The target was a 2EXR domain-containing protein from Leotiomycetes fungi, or possibly one domain of it. Its site included the helical residues His120, Asp123, Val124, Met127, Ser181, Glu182, Asp185 and Phe188, and the loop residues Arg35, Gln90, Leu91, Asp92, Pro95, Glu96, Gly97, Asp98 and Phe128, numbered along the sequence below.

Target sequence: MDAFKCFTKLPSELRIKIWKITFPEPRIVPIRFNRATQQYTSNTPPPAALHASIESRAVFLETYTNLILSPRHCSAVFVDLARETIYFDQLDCSPEGDLSLDLAHSPHADRILYVAIHAHVWDVLRMFRYEVLSEVNAMRNLRTLALVMSKDYDRGFQQRRIEYHGSESLIIDSESNTVGSELRDVQFAVENLRWELKHKLELQGGKGHVPNVQMWLL

The starting design was a 68-residue, two-helix minibinder that could not be placed on the target with confidence. All structures and binding outcomes here were computed, and none was measured.

Starting sequence: MTLQEIIKLWEEDLPEFKKEYEELKKKLKEVGPKNSIVVMYLEVQIRTIPRVIKVLENWLKELKEELK

Co-folded model of the target and the binder:
Amino acid sequence: MDAFKCFTKLPSELRIKIWKITFPEPRIVPIRFNRATQQYTSNTPPPAALHASIESRAVFLETYTNLILSPRHCSAVFVDLARETIYFDQLDCSPEGDLSLDLAHSPHADRILYVAIHAHVWDVLRMFRYEVLSEVNAMRNLRTLALVMSKDYDRGFQQRRIEYHGSESLIIDSESNTVGSELRDVQFAVENLRWELKHKLELQGGKGHVPNVQMWLL
Amino acid sequence: MTLQEIIKLWEEDLPEFKKEYEELKKKLKEVGPKNSIVVMYLEVQIRTIPRVIKVLENWLKELKEELK
């Protein structure tokens, strides 16, 4: 189709802006480790600009980073670290089974700003970590840490974010005693994590960085 | 770690973790209701550990299916 014959005649600055307009809204990008290929993968496809042309790929790579968590393993995952959320949705997200070790050695750790962790994955991490906040401490500039409760056990629905704001109550159907208990446990985990981070900040004389801890329903 | 290595790791660790859970349940019964601070910490542990065990068991099952 010849609708954009004038595109190649535009100044490069304008072409770059047009390519950036084609970038999707910020995503929540699940990160998993594929044991057969020994690399990080995601079931979220990269934006189309990566493959559309040499120019679009160059613009894409200026904004999106090939995410490296463990430096000894390759990654097929591209993330806009400035806007997008890295989501650890399953246990199989670390080659050696130690997410805090991966993050401690990641060349991108200081650029990770938004992280979500499935509440059940968080429970496992809490049970087997050497330090209470080791994963969080590895990401020195982390702005948001979200614990994720899945509202729907069927994973086919759109991601929907509901931020937890302290004593806010979430409405749950009457069949949901098990879900209600699980929801309260995630709320407790969020409040406990907030308390631990506040306590750490107080021990450091009020100096240092503390992420905003949230609860999300996805 | 290879698929076989991660499976072996958790097959060895999971039974000991289950044993620790049973010991924790006994401690809760011994403490009784009057020590509310200790009971609250133990209740959180009692609810969390079975969830962790279930997550690990499901993951281990998935890994074994992949091995086939």
């Amino acid at each position: 189709m010849d609708a954009f014959k004038c595109f190649t005649k535009l100044p490069s600055e304008l072409r770059i802006k047009i390519w950036k307009i084609t970038f999707p809204e910020p995503r929540i990008v699940p990160i998993r480790f594929n044991r057969a290929t020994q690399q990080y993968t995601s079931n979220t496809p990269p934006p189309a600009a990566l493959h559309a042309s040499i120019e679009s790929r160059a613009v894409f790579l200026e904004t999106y980073t090939n995410l490296i968590l463990s430096p000894r393993h390759c990654s097929a995952v591209f993330v806009d670290l400035a806007r997008e959320t890295i989501y650890f949705d399953q246990l199989d997200c670390s080659p050696e089974g130690d997410l805090s070790l991966d993050l401690a050695h990641s060349p991108h750790a200081d650029r990770i700003l938004y992280v979500a962790i499935h509440a059940h994955v968080w429970d496992v991490l809490r049970m087997f970590r050497y330090e209470v906040l080791s994963e969080v401490n590895a990401m020195r500039n982390l702005r948001t840490l979200a614990l994720v409760m899945s509202k729907d056990y069927d994973r086919g629905f759109q991601q929907r974010r509901i931020e937890y704001h302290g004593s806010e109550s979430l409405i749950i159907d009457s069949e949901s005693n098990t879900v209600g208990s699980e929801l309260r446990d995630v709320q407790f985990a969020v409040e406990n994590l907030r308390w631990e981070l506040k306590h750490k900040l107080e021990l450091q004389g009020g100096k240092g960085h503390v992420p905003n801890v949230q609860m999300w329903l996805l | 770690m290879t698929l076989q290595e991660i499976i072996k790791l958790w097959e060895e660790d999971l039974p000991e973790f289950k044993k620790e859970y049973e010991e924790l349940k006994k401690k809760l019964k011994e403490v009784g209701p009057k020590n509310s601070i200790v009971v609250m910490y133990l209740e959180v542990q009692i609810r969390t550990i079975p969830r962790v065990i279930k997550v690990l068991e499901n993951w281990l099952k998935e890994l074994k299916e992949e091995l086939k």

Each mutant was made from, and compared with, the best design up to that point, called the parent sequence. Mutations always refer to the binder.

## Mutant 1: M1T and V52Y

M1T changed the binder's first residue, and V52Y put a large aromatic ring on helix 2. With the parent sequence unplaced, neither old residue had known contacts. Once these mutations were adopted, the binder was predicted to bind more loosely. Its position remained uncertain, and both were dropped.

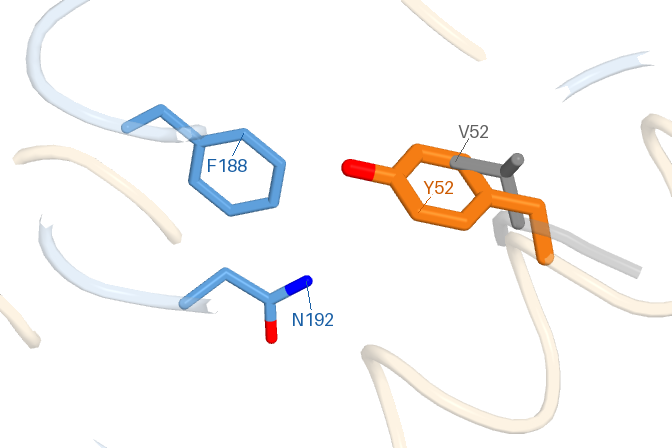
V52Y near target Phe188 and Asn192, with the old binder laid onto the new pose, the old side chain gray, the new one orange and target residues blue. Only one of the repeated predictions is pictured each time, with dashes for its possible hydrogen bonds; the text follows the consensus of the predictions, so the two can differ.

## Mutant 2: V52F and L63H

Both mutations replaced aliphatic residues of helix 2, whose partners were unknown, with rings. The change seemed to hurt predicted binding and was discarded. No dependable complex emerged to show which mutation was responsible.

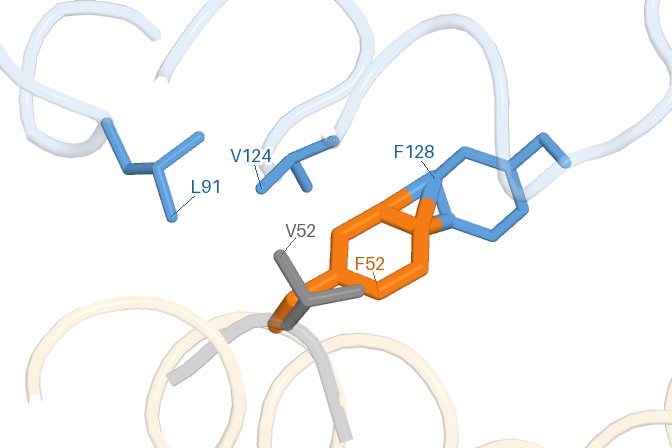
V52F near target Leu91, Val124 and Phe128, with the old binder laid onto the new pose.

## Mutant 3: R47E

R47E reversed a charge on helix 2, where Arg47 had no established partner. The modelled interface was plausibly less stable, so arginine stayed. The binder was still unplaced, but a glutamate might have been unwelcome at a site rich in acidic residues.

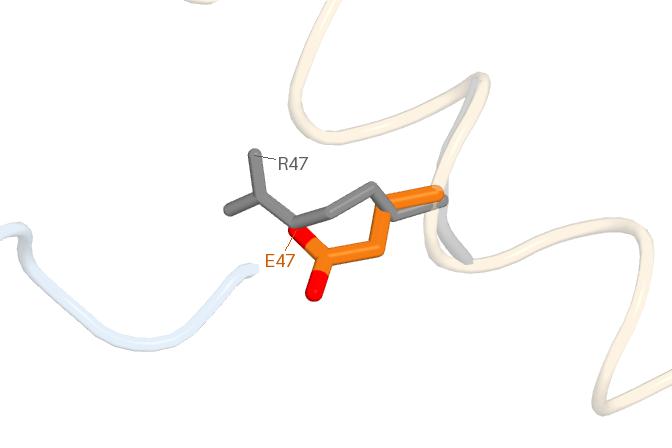
R47E, with the old binder laid onto the new pose and no target residue close enough to draw.

## Mutant 4: F17M, R47K, I49W and V55A

F17M removed a ring from helix 1. On helix 2, R47K kept the charge, I49W added bulk and V55A removed some. None of the old residues had reliable contacts. With all four adopted, the binder was expected to bind more loosely. Its placement stayed doubtful, the effects could not be separated, and the set was dropped.

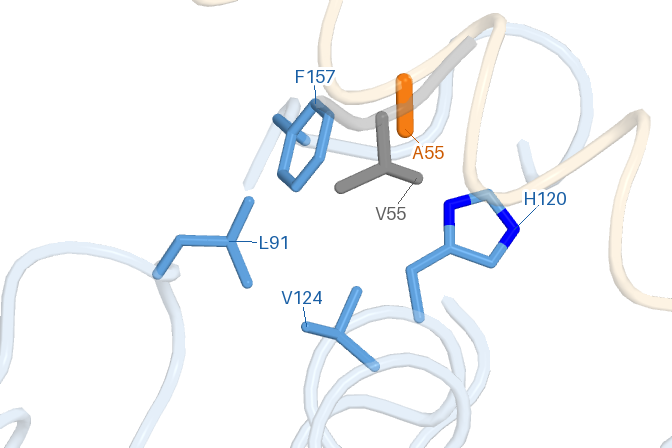
V55A with target Leu91, His120, Val124 and Phe157.

## Mutant 5: W10V and R51K

W10V shrank a large aromatic residue on helix 1, and R51K exchanged basic residues on helix 2. What either had touched was unknown. The pair seemed to hurt in the prediction and was not kept. Losing tryptophan's broad surface could have mattered, but there was no trustworthy pose to check this against.

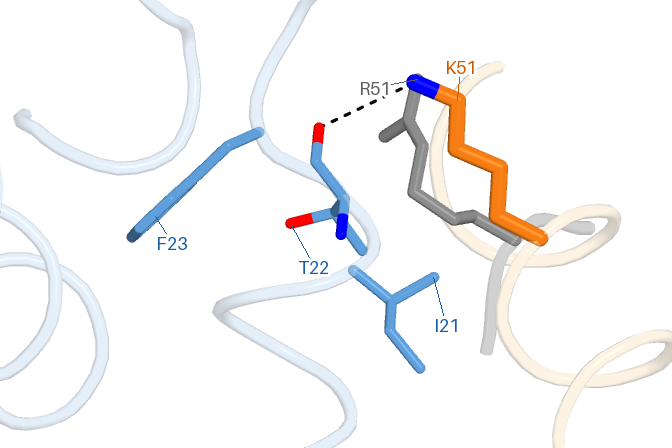
R51K near target Ile21, Thr22 and Phe23, with the old binder laid onto the new pose.

## Mutant 6: V55Q

V55Q replaced a small hydrophobic residue of helix 2, still without known contacts, with a longer polar one. The predicted interface was plausibly less stable, and valine was retained. The binder remained unplaced, though the result suggested a preference for a nonpolar side chain here.

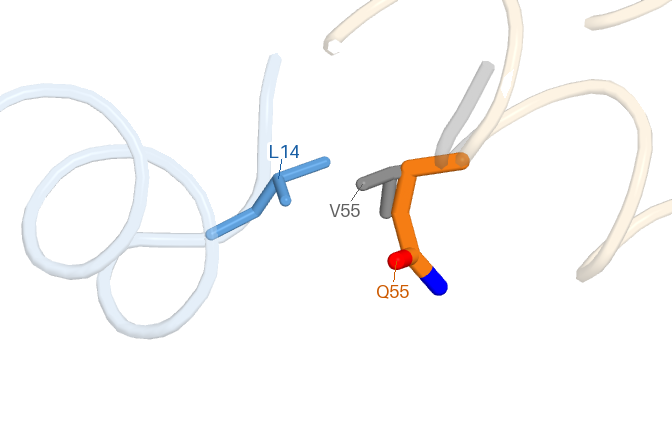
V55Q near target Leu14, with the old binder laid onto the new pose.

## Mutant 7: F17M and R51T

F17M returned on helix 1, now with a mutation that removed a positive charge from helix 2. Neither old residue had a defined partner. The resulting binder was predicted to hold the target more loosely, and both mutations were dropped. No reliable contacts were available to explain it.

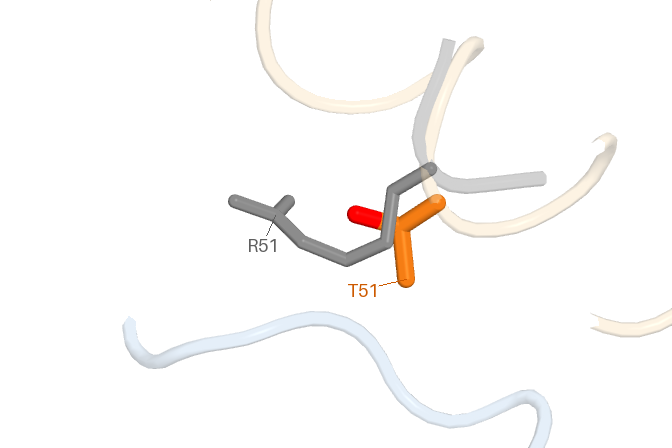
R51T, with the old binder laid onto the new pose and no target residue within drawing distance.

## Mutant 8: V52R and W59G

On helix 2, V52R introduced a charge and W59G removed a side chain altogether, both at positions with unknown contacts. The change appeared to harm computed binding and was rejected. The pose stayed uncertain. Glycine tends to destabilize helices, but the arginine could equally have been responsible.

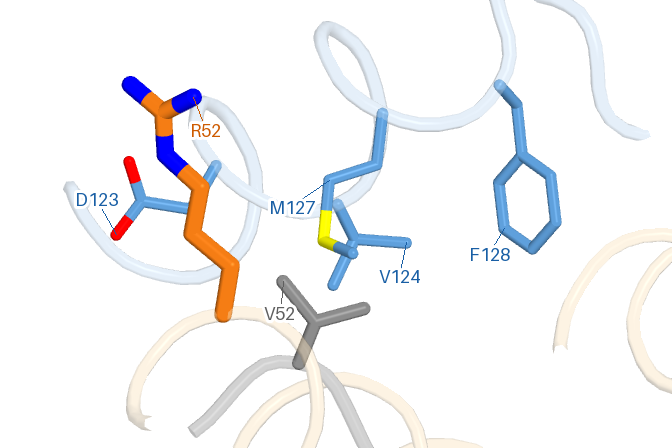
V52R with target Asp123, Val124, Met127 and Phe128.

## Mutant 9: W59Y

W59Y replaced Trp59 of helix 2, which had no established contacts, with a smaller aromatic residue bearing a hydroxyl. The modelled interface was plausibly more stable, and this became the parent sequence.

The binder now had a credible pose, with Tyr59 resting against target Leu91. Tyrosine probably suited this loop because it could cover the leucine while tolerating the polar residues on either side.

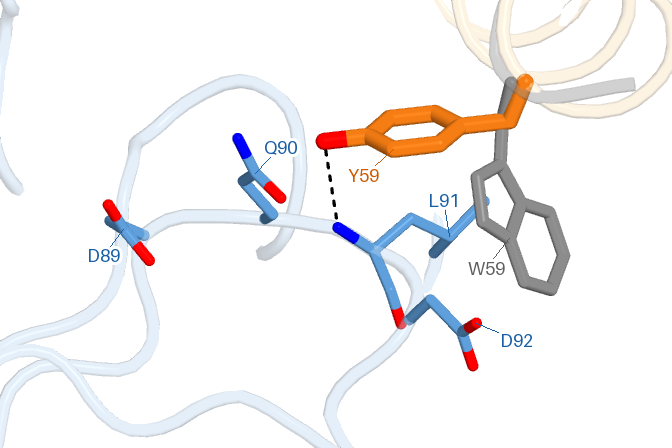
W59Y with target Asp89, Gln90, Leu91 and Asp92.

## Mutant 10: D13I

Asp13, on helix 1, lay against target Phe128 and formed a salt bridge with target Arg129. Once D13I was adopted, the binder was predicted to bind more tightly, and the mutation was carried forward.

Ile13 kept the Phe128 contact but gave up the salt bridge. On helix 2, binder Thr48, Val55 and Leu56 gained contacts with target Met127, Leu91 and Val124, respectively. Removing a carboxylate from beside an aromatic ring may have let the binder settle more closely, outweighing the lost charge pair.

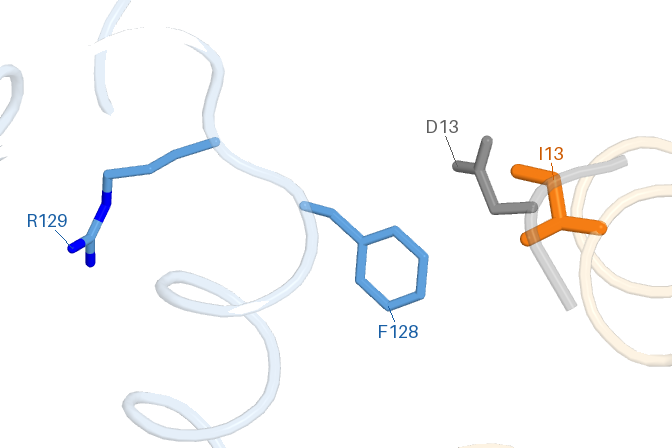
D13I with target Phe128 and Arg129.

## Mutant 11: Y59K

In the parent sequence, Tyr59 touched target Leu91 and Asp92 and hydrogen-bonded to the latter. The Y59K change seemed to hurt predicted binding, so tyrosine stayed.

Lys59 still touched Asp92 and hydrogen-bonded to target Gln90, but it left Leu91, and the pose shifted. Binder Trp10 moved from target Phe128 to Leu91, while binder Tyr41 and Val44 reached target Phe188 and Asp185. Binder Thr48 lost target Met127, and binder Arg51 lost its salt bridge with target Asp123. The tyrosine ring had probably helped anchor the pose in a way that flexible lysine could not.

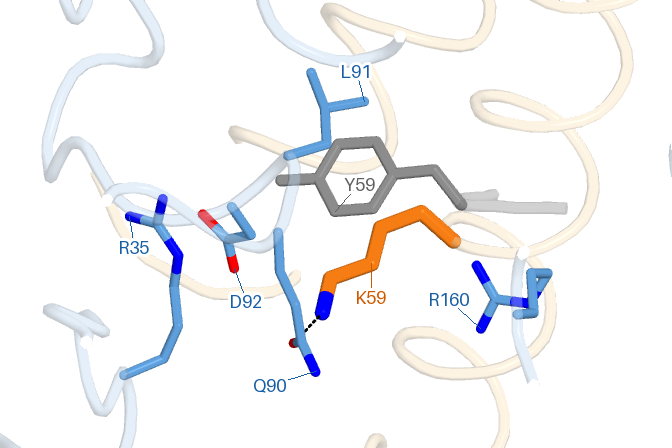
Y59K with target Arg35, Gln90, Leu91, Asp92 and Arg160.

## Mutant 12: L63F

Leu63, near the end of helix 2, only grazed target Asp92. After L63F, the computed interface was plausibly far less stable, and the mutation was discarded.

The binder could no longer be placed reliably. So marginal a contact did not explain so large a loss, although the ring might have crowded the target loop or disturbed the binder's own packing.

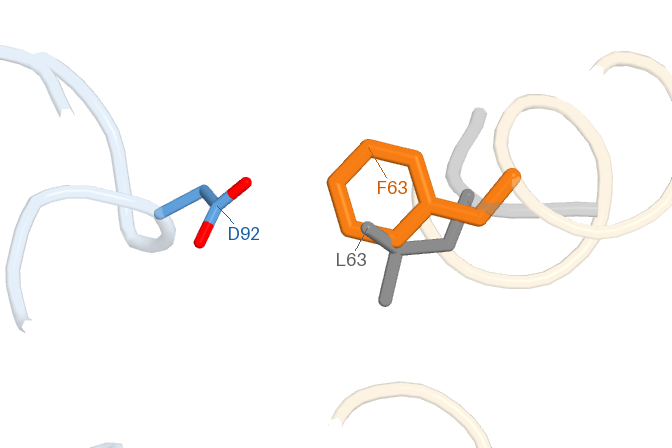
L63F with target Asp92.

## Mutant 13: I13R and L56V

Ile13 of helix 1 touched target Phe128, and Leu56 of helix 2 touched target Val124 and Phe128. With I13R and L56V adopted, the binder was predicted to bind far more tightly, and this became the parent sequence.

Arg13 stayed against Phe128 and added a hydrogen bond to the backbone of target Gly97, while Val56 kept only Val124. Binder Trp10, Glu20 and Tyr41 gained contacts with target Val124, Met127 and Phe188, respectively. The Thr48 contact with Met127 and the Arg51 salt bridge with Asp123 were lost.

Arginine could plausibly cover the ring, as isoleucine had, while also reaching an acidic loop less suited to the original aspartate. The smaller valine may have made room for Trp10. Neither mutation was tested alone, so the credit could not be divided.

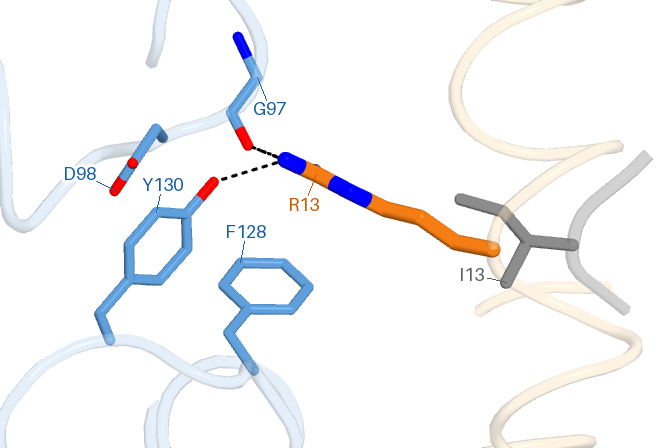
I13R with target Gly97, Asp98, Phe128 and Tyr130.

## Mutant 14: I6L, V44I, P50A and E62K

Ile6 of helix 1 rested on target Arg35. On helix 2, Val44 touched target Asp185 and Phe188, while Pro50 and Glu62 made no lasting target contact. Together, the four mutations seemed to help predicted binding, and all were kept.

Leu6 and Ile44 retained their predecessors' partners, Ala50 made no consistent contact, and Lys62 brushed target Gln90 and Asp92. Binder Arg51 came to lie against Asp185, while binder Met1 lost backbone hydrogen bonds to target Arg35, Gln38 and Pro95. Removing proline may have regularized helix 2, and lysine may have suited Asp92 better than glutamate did, but no mutation was isolated.

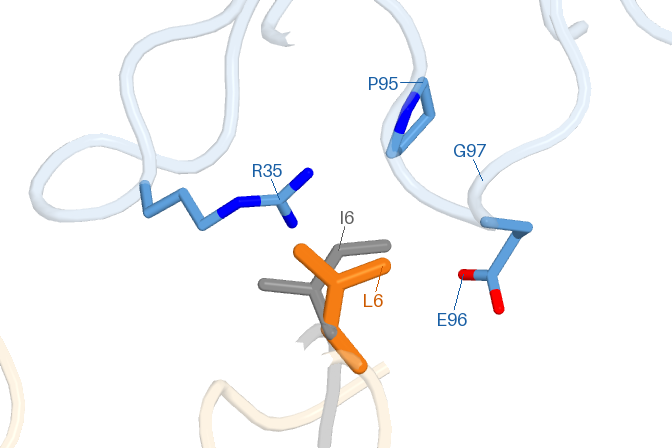
I6L with target Arg35, Pro95, Glu96 and Gly97.

## Mutant 15: V55K

Val55, on helix 2, sat against target Leu91 and His120. The modelled interface after V55K was plausibly less stable, and valine was retained.

Lys55 touched the same residues, but binder Arg51 lost its contact with target Asp185. Along with the earlier glutamine result, this suggested that long polar side chains fitted poorly beside Leu91.

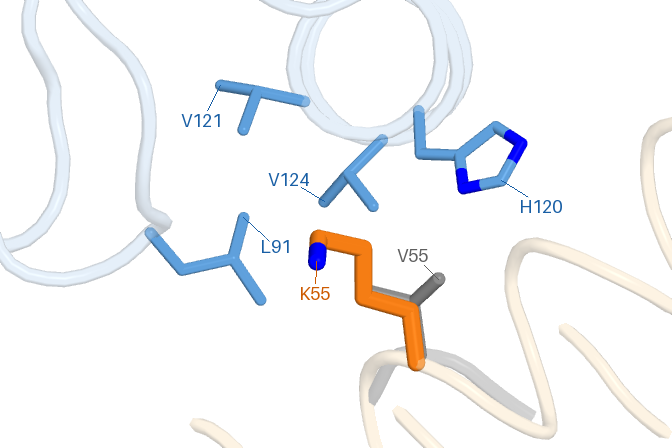
V55K with target Leu91, His120, Val121 and Val124.

## Mutant 16: F17L and I44L

Phe17 of helix 1 lay on target Met127 and Phe128, and Ile44 of helix 2 on target Asp185 and Phe188. Once F17L and I44L were adopted, the binder was expected to bind more loosely, so both were dropped.

The leucines kept the same partners. Binder Arg51 regained its salt bridge with target Asp123, but binder Arg13 lost its hydrogen bond to target Gly97. Losing the ring may have let helix 1 shift, consistent with both F17M mutants, although I44L could also have contributed.

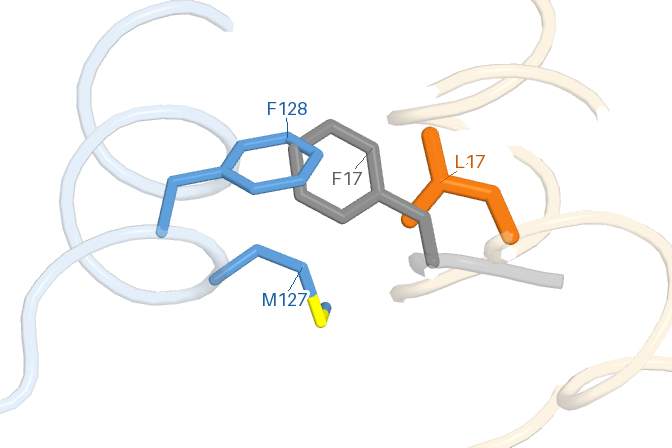
F17L with target Met127 and Phe128.

## The resulting design

Mutant 14 was the best overall. It had a confidently predicted interface and far better computed binding than the start, from which it differed by I6L, D13R, V44I, P50A, L56V, W59Y and E62K.

Final sequence: MTLQELIKLWEERLPEFKKEYEELKKKLKEVGPKNSIVVMYLEIQIRTIARVIKVVENYLKKLKEELK

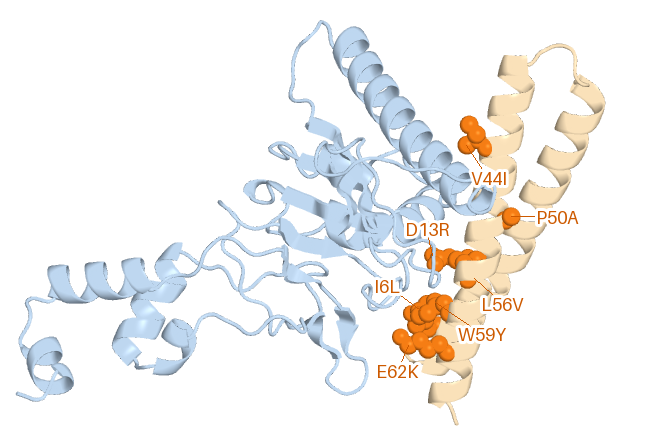
The whole final complex, with the target pale blue, the binder pale orange and side chains that differ from the start as orange spheres.

## What the predictions favored

The predictions favored hydrophobic cover for the target's Val124, Met127 and Phe128, supplied by binder Trp10, Phe17, Ile49 and Val52. Beside this patch, position 13 did best as arginine, in combination with Val56, lying on Phe128 and bonding to the Gly97 backbone. At target Leu91, they favored a compact nonpolar residue at binder position 55 and a tyrosine at 59 that also hydrogen-bonded to target Asp92.

Further along helix 2, binder Tyr41 and Ile44 covered target Phe188, Thr48 met target Asp123, and Arg47 and Arg51 formed salt bridges with target Asp185. At the binder's N-terminus, Met1 and Leu6 met target Glu96 and Arg35.

The predictions disfavored acidic residues at binder positions 13 and 47, long polar ones at 55, lysine at 59 and especially phenylalanine at 63. Larger residues at 52 and loss of the rings at 10 and 17 also fared poorly, though only ever alongside other mutations.